Nanobody design against UPF0215 protein ENV36_03595

This site on the UPF0215 protein ENV36_03595, from a Candidatus Bathyarchaeota archaeon, mixes greasy side chains with amides, charged groups and loop backbone. A binder has to cover the hydrophobic parts without leaving their polar neighbours stripped of water and short of hydrogen-bond partners. All structures and binding outcomes here are computer predictions, and none has been measured.

Target sequence (possibly one domain of the protein): MFFQRMLQLAAYLKKLQEKLNIESIISIGVDDGKIPPKNLIQRKALLTAVKLKGFSIDNVFLTEITVDGLDATTALIKLLKGKIFDLIFLSGVSFAGFNLIDVKELFNALNKPVIIVADEKPDNLAVKKALKLHFKDWVKRWRIVKKLGRLYRVKIGLYKNPLYFEVSGIHHRKARELIRAFSLFSKAPEPVRIARIIARGLSDY

Starting nanobody (VHH), 113 residues: DVQLQASGGGSVQAGGSLRLSCVASQNILSFGNMGWYRQVPGSQRERVALIGKIFSYYAGSVEGRFTISRDNAKNSIYLQMNNLKPEDSAVYYCRASSDDDYWGQGTQVTVSS

Numbering is sequential along each chain and follows no antibody scheme. In the starting model, the binder's N33 in CDR1 and framework residues Y37 and R47 all hydrogen-bond to target N111. R47 also bonds to target N108 and leans on F107. In CDR2, binder L50 rests on target N111 and Y57 on target F107, while binder K53, I54 and F55 cover target S24, I25, D86, L87, P113 and I170. Each design adds mutations to the baseline, the best design up to that point.

Design 1. Scoring N33L/D99N suggests poorer binding to the target. Binder N33 hydrogen-bonds to the backbone of target N111, whereas leucine has no polar side-chain atoms and can only lie against that residue. In CDR3, position 99 grazes target G82 and I84 as either aspartate or asparagine. The lost hydrogen bond is the likelier cost, although the two mutations are not separated.

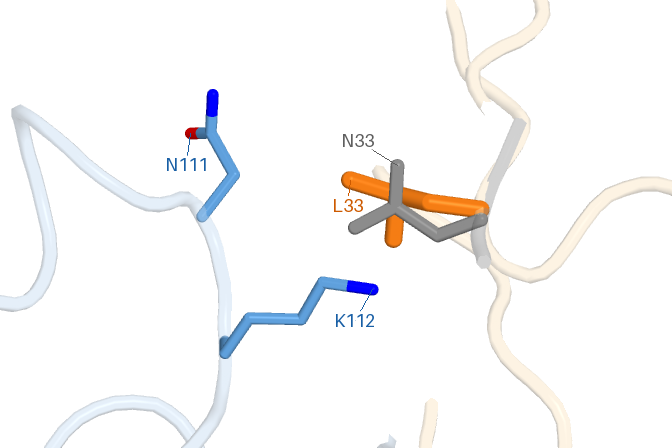
N33L beside target N111 and K112, with the old side chain in gray, the new one in orange and target residues in blue. The close-ups each come from a single predicted structure, whose polar contacts are dashed; the discussion ignores those that don't recur across predictions.

Design 2. If the binder takes on L50M, its engagement with the target will likely be severely impaired. The original leucine in CDR2 sits against target N111, and the methionine variant has no reliable modelled placement. Both side chains are hydrophobic and similar in size, so shape may matter here, with a flexible, unbranched chain filling the space less well.

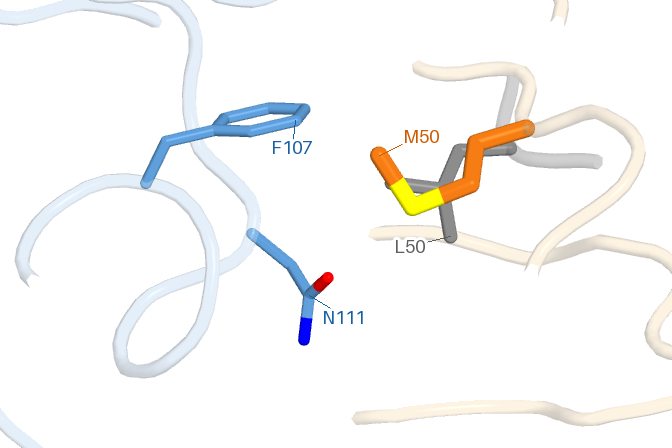
L50M with target F107 and N111.

Design 3. By the model's reckoning, the I54V variant is a stronger binder than the baseline. Isoleucine at this CDR2 position contacts target I25, D86 and L87. Valine keeps the first two and exchanges L87 for L178, and the neighbouring binder K53 gains contact with target I25. Removing one carbon while keeping the β-branch plausibly lets the loop settle more closely into this largely hydrophobic patch. I54V enters the baseline.

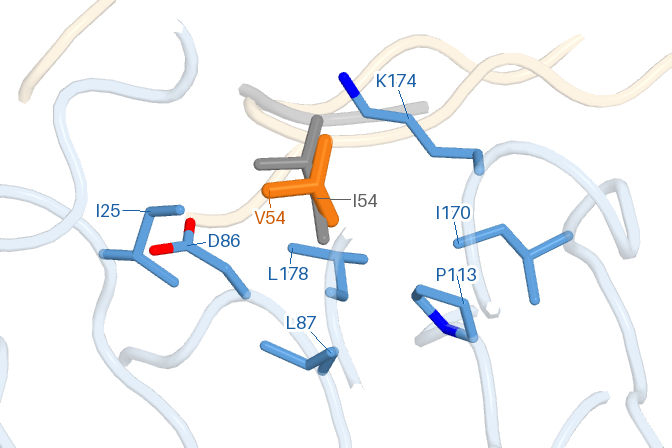
I54V among target I25, D86, L87 and L178.

Design 4. Scoring L50S/D99H suggests much poorer binding to the target. In the baseline, binder L50 lies against both F107 and N111 of the target, while D99 only skims G82 and I84. The variant cannot be placed with confidence, so its contacts are unknown. Serine is probably too small and polar to cover the phenyl ring as leucine does, but the histidine in CDR3 may also contribute.

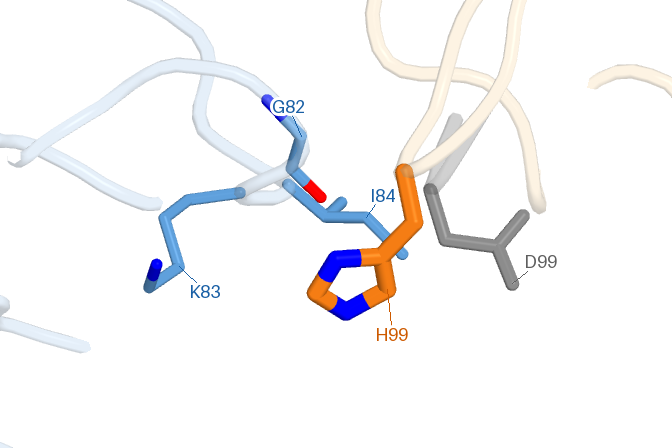
D99H near target G82, K83 and I84, with the variant laid onto the baseline's pose.

Design 5. With G32F/D99N, the binder's engagement with the target will likely be greatly impaired. Binder G32 in CDR1 has only faint contact with target F85, D86 and K112. Phenylalanine presses against target I84 and K112, and N99 retains a light touch on G82 but leaves I84. The new packing does not pay off in this pair, perhaps because a large ring crowds the target's loops or distorts CDR1.

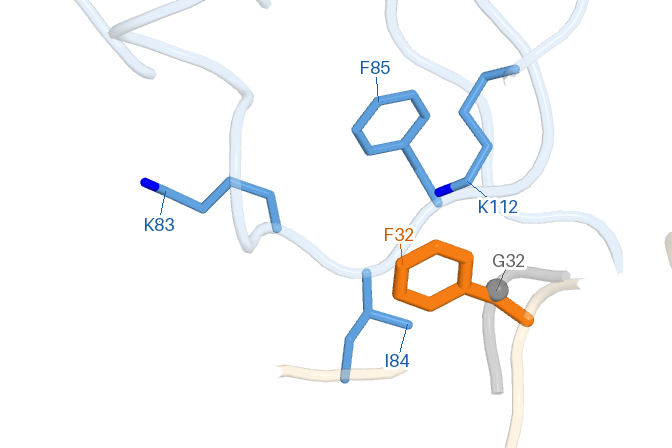
G32F with target K83, I84, F85 and K112.

Design 6. The model reckons G32L/N33L a far weaker binder than the baseline. It yields no dependable structure of the complex. The pair puts bulk where binder G32 just fringes target F85, D86 and K112, and removes the amide through which N33 bonds to the backbone of target N111. Either could be harmful, and the result resembles both earlier designs that alter CDR1.

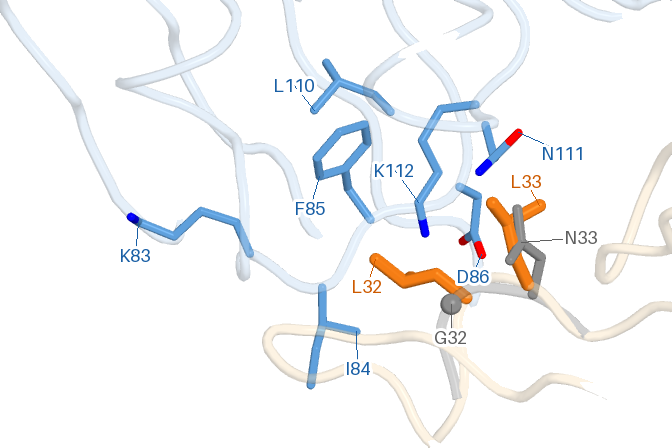
G32L/N33L laid onto the baseline's pose, near target I84, F85, D86, N111 and K112.

Design 7. Scoring S30R/S98A suggests essentially unchanged binding to the target. Binder position 30 in CDR1 brushes target I84 before and after, and position 98 in CDR3 stays in marginal contact with G82 and I84. Both appear to lie at the rim, where an added charge or a lost hydroxyl can go unnoticed. Neither mutation is kept.

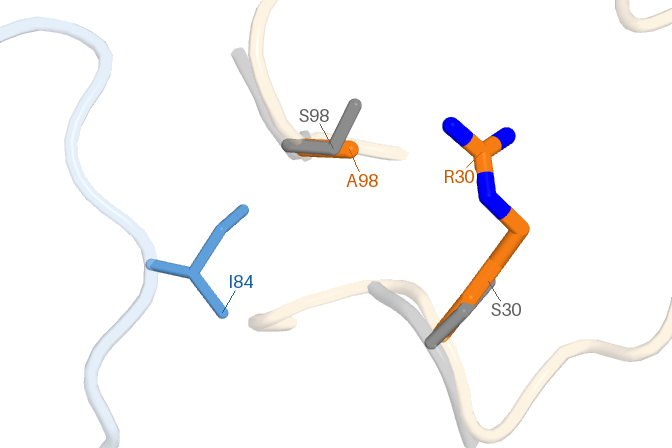
S30R/S98A with target I84.

Design 8. If the binder takes on F55N/S97Q, its engagement with the target will likely be enhanced. Asparagine at CDR2 position 55 keeps the phenylalanine's contacts with target P113 and I170 and adds a hydrogen bond to the backbone of G169. In CDR3, S97 has no consistent target contact, but the longer glutamine bonds to the backbone of target L110. Amides suit exposed backbone because they can both donate and accept hydrogen bonds. Either new bond could account for the gain, and both mutations join the baseline.

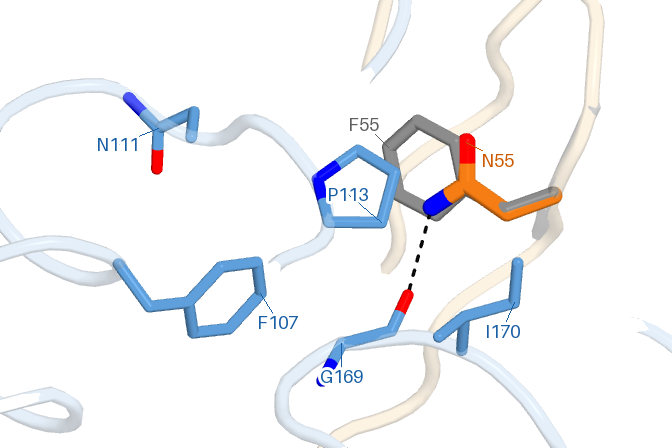
F55N with target P113, G169 and I170.

Design 9. By the model's reckoning, the N55R/Y57L variant binds far more weakly than the baseline. Binder N55 has a short reach to the backbone of target G169, and Y57, also in CDR2, lies across target F107 and G169. The variant finds no convincing position on the target. A long, charged arginine may not fit beside target P113 and I170, and leucine lacks the tyrosine's flat aromatic face, but their effects cannot be told apart.

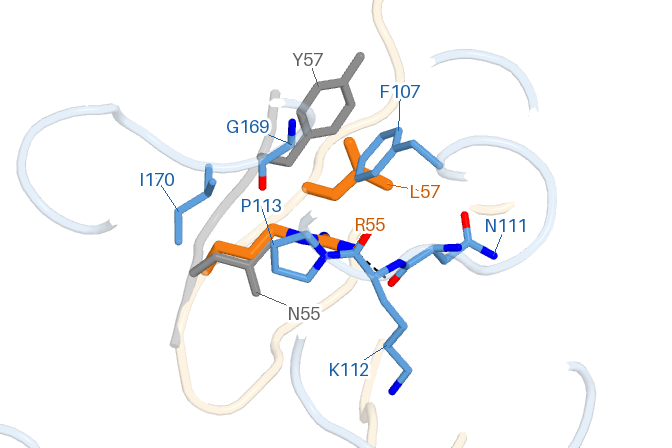
N55R/Y57L near target F107, P113, G169 and I170.

Design 10. Scoring D99W suggests much poorer binding to the target. Tryptophan, like the aspartate it replaces in CDR3, makes only glancing contact with target G82 and I84, so the contacts do not explain the drop. The single mutation does show that a peripheral position can be sensitive, possibly because a bulky ring changes the shape of the loop.

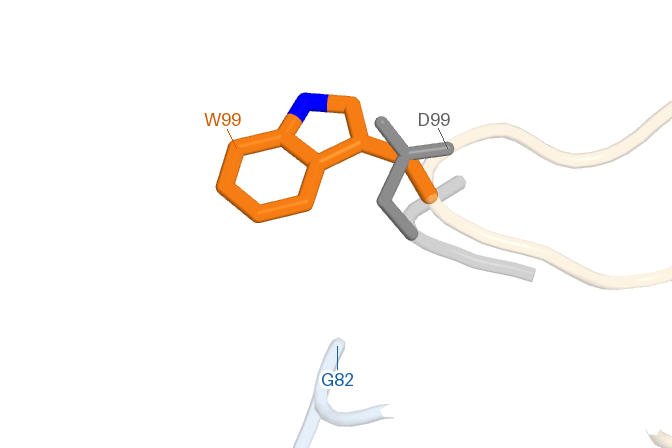
D99W beside target G82.

Design 11. If the binder takes on L50F/N55I, its engagement with the target will likely be preserved. F50 covers target F107 and N111 as leucine does, and I55 stays against target P113 and I170 but cannot make the bond to G169. Elsewhere, binder Q97 gains a hydrogen bond to target N111, V54 picks up D86 and loses L178, and R47 comes away from F107. These gains and losses may cancel. Phenylalanine branches at the same carbon as leucine, which could be why it is tolerated here when methionine alone is not. The baseline stays as it is.

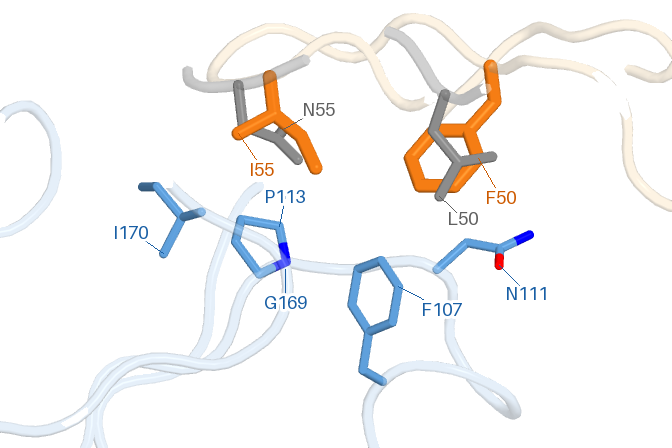
L50F/N55I with target F107, N111, P113, G169 and I170.

Design 12. The model rates Y57G/R95K a weaker binder than the baseline. Glycine gives up the tyrosine's contacts with target F107 and G169, and K95 in CDR3 loses the arginine's slight touch on target N111. The binder shifts: R47 and L50 both leave target F107, and R47 loses its bond to N108. New contacts from binder V54 to target I170, and from Q97 to I84 and K112, do not compensate. The tyrosine probably helps seat the binder around F107, though R95K may share the blame.

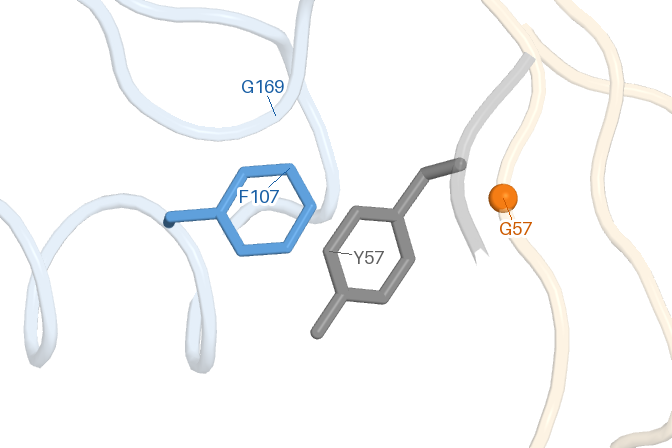
Y57G with target F107 and G169.

Design 13. Scoring K53R/R95T suggests poorer binding to the target. Arginine at CDR2 position 53 keeps the lysine's hydrogen bond to the backbone of target S24 and its contact with D86, where it adds a salt bridge. However, it loses target I25, binder T95 falls short of N111, and binder L50 loses F107. The salt bridge seems not to offset the lost packing. Both designs that replace R95 fare worse, so that residue may matter more than its light contact implies.

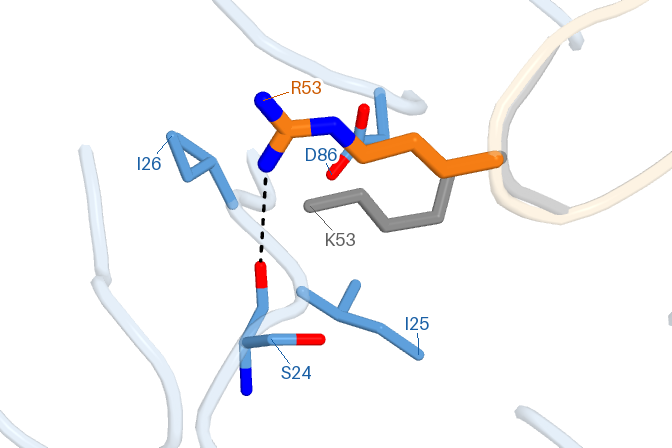
K53R with target S24, I25 and D86.

Design 14. With G32T/D100R, the binder's engagement with the target will likely be enhanced. In place of glycine's faint contacts with target D86 and K112, T32 nestles against target I84 and F85. Position 100 in CDR3 makes no lasting contact as either residue. A small, branched side chain plausibly fills a space too tight for phenylalanine or leucine, although the charge reversal at 100 could help indirectly. Both mutations pass into the baseline.

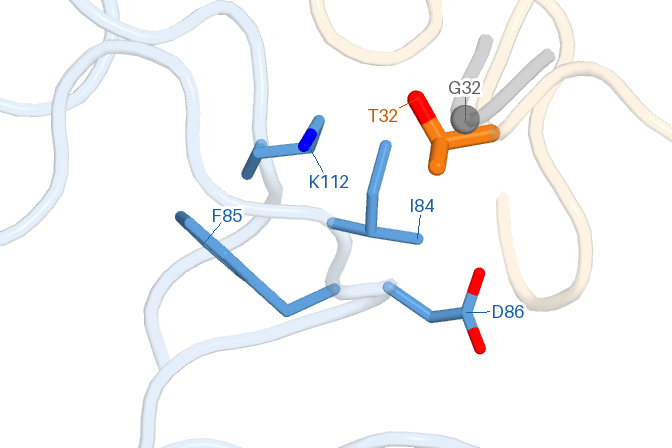
G32T with target I84, F85, D86 and K112.

Design 15. By the model's reckoning, the N55R/S98D variant is a much weaker binder than the baseline. No trustworthy placement emerges. The pair replaces binder N55, with its bond to target G169 and contacts with P113 and I170, and puts an acid where S98 skirts target K83 and I84. Arginine at 55 now appears in two large losses with different partners, which makes it the main suspect without isolating it.

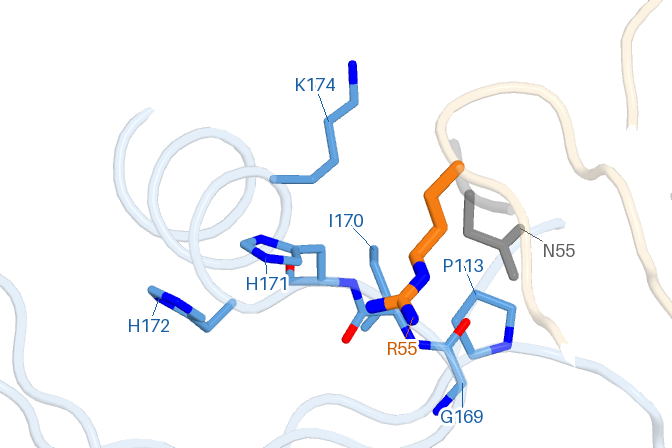
N55R laid onto the baseline's pose, near target P113, G169, I170 and K174.

Design 16. Scoring T32M/K53Y suggests far poorer binding to the target. The variant's position on the target is unresolved. Methionine is considerably longer than the binder threonine that fits against target I84 and F85. Tyrosine removes the positive charge beside target D86, along with the lysine that bonds to S24 and lies against I25. Crowding at 32 would fit the earlier designs, but either mutation could be responsible.

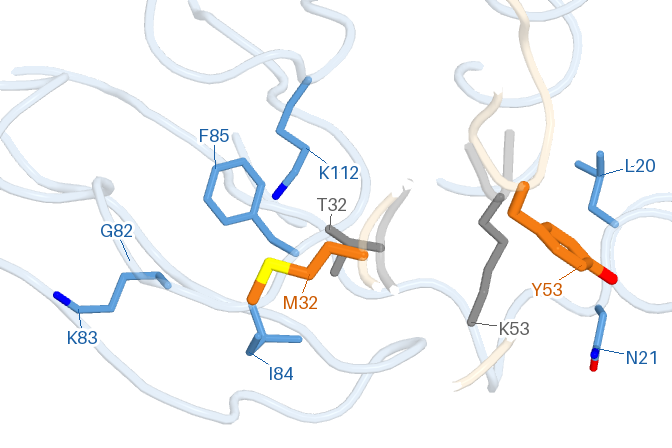
T32M/K53Y laid onto the baseline's pose, near target K83, I84, F85 and K112.

Design 17. If the binder takes on D99E, its engagement with the target will likely be preserved. The extra methylene lets this CDR3 residue rest on target I84, where aspartate only grazes G82 and I84. The charge is the same, and the added contact is apparently too modest to matter. D99 remains in the baseline.

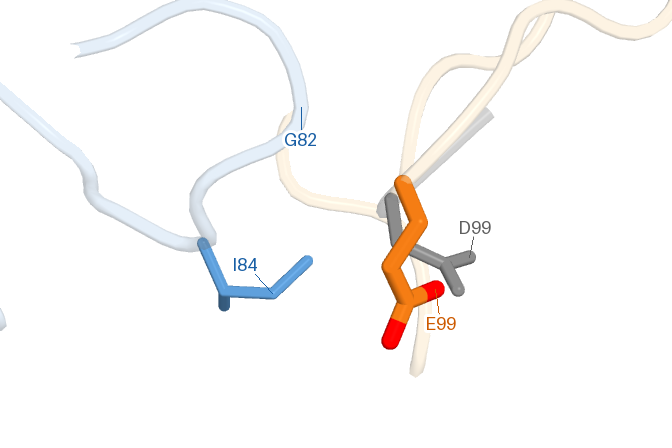
D99E with target G82 and I84.

Design 18. The model reckons N55D/D99N about as good a binder as the baseline. Binder D55 keeps target I170, trades P113 for K174, and moves its backbone hydrogen bond from G169 to H171. N99 skims target G82 and I84 as before. One backbone bond seems to substitute for the other, and the tolerance of D99N here points toward N33L and G32F as the causes of the earlier losses. Neither mutation is adopted.

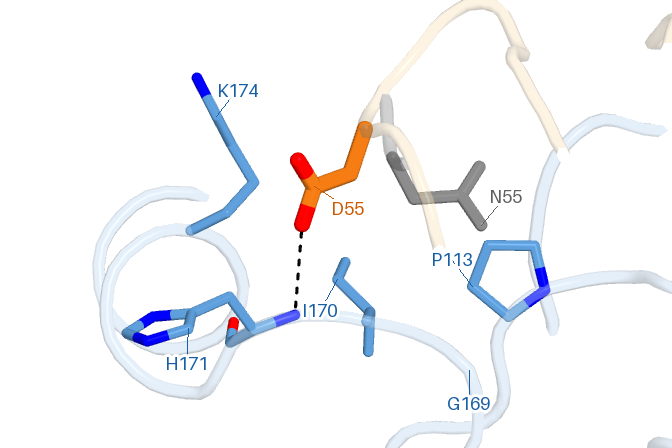
N55D with target P113, G169, I170, H171 and K174.

The best design overall is design 14, which carries G32T/I54V/F55N/S97Q/D100R. Its interface is modelled with confidence, and it is predicted to bind far better than the starting nanobody.

Final sequence: DVQLQASGGGSVQAGGSLRLSCVASQNILSFTNMGWYRQVPGSQRERVALIGKVNSYYAGSVEGRFTISRDNAKNSIYLQMNNLKPEDSAVYYCRAQSDRDYWGQGTQVTVSS

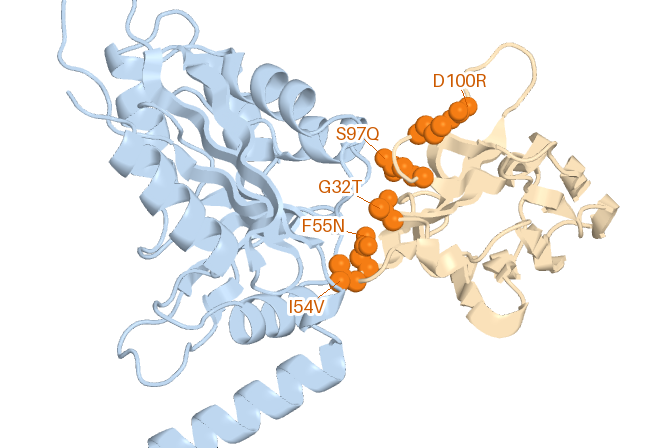
The final complex, with the target in pale blue, the binder in pale orange and the side chains that differ from the start as orange spheres.

For this target, the predictions favor hydrophobic cover around F107 and hydrogen bonds to the nearby polar groups. Binder R47, L50 and Y57 surround target F107, with phenylalanine tolerated at 50 in one pairing. R47 also bonds to target N108 and N111, while the amides of binder N33, N55 and Q97 reach the target backbone at N111, G169 and L110. Position 55 also accepts aspartate or isoleucine in the pairs tried. Compact, branched side chains are favored at binder 54, where valine meets target I25 and L178, and at 32, where threonine meets I84 and F85. Lysine at 53 links target S24, I25 and D86.

The predictions disfavor methionine at binder position 50 and tryptophan at 99, each tested alone. On the less certain evidence of paired mutations, they also argue against large side chains at 32, serine at 50, arginine at 55, and replacing N33, K53, Y57 or R95.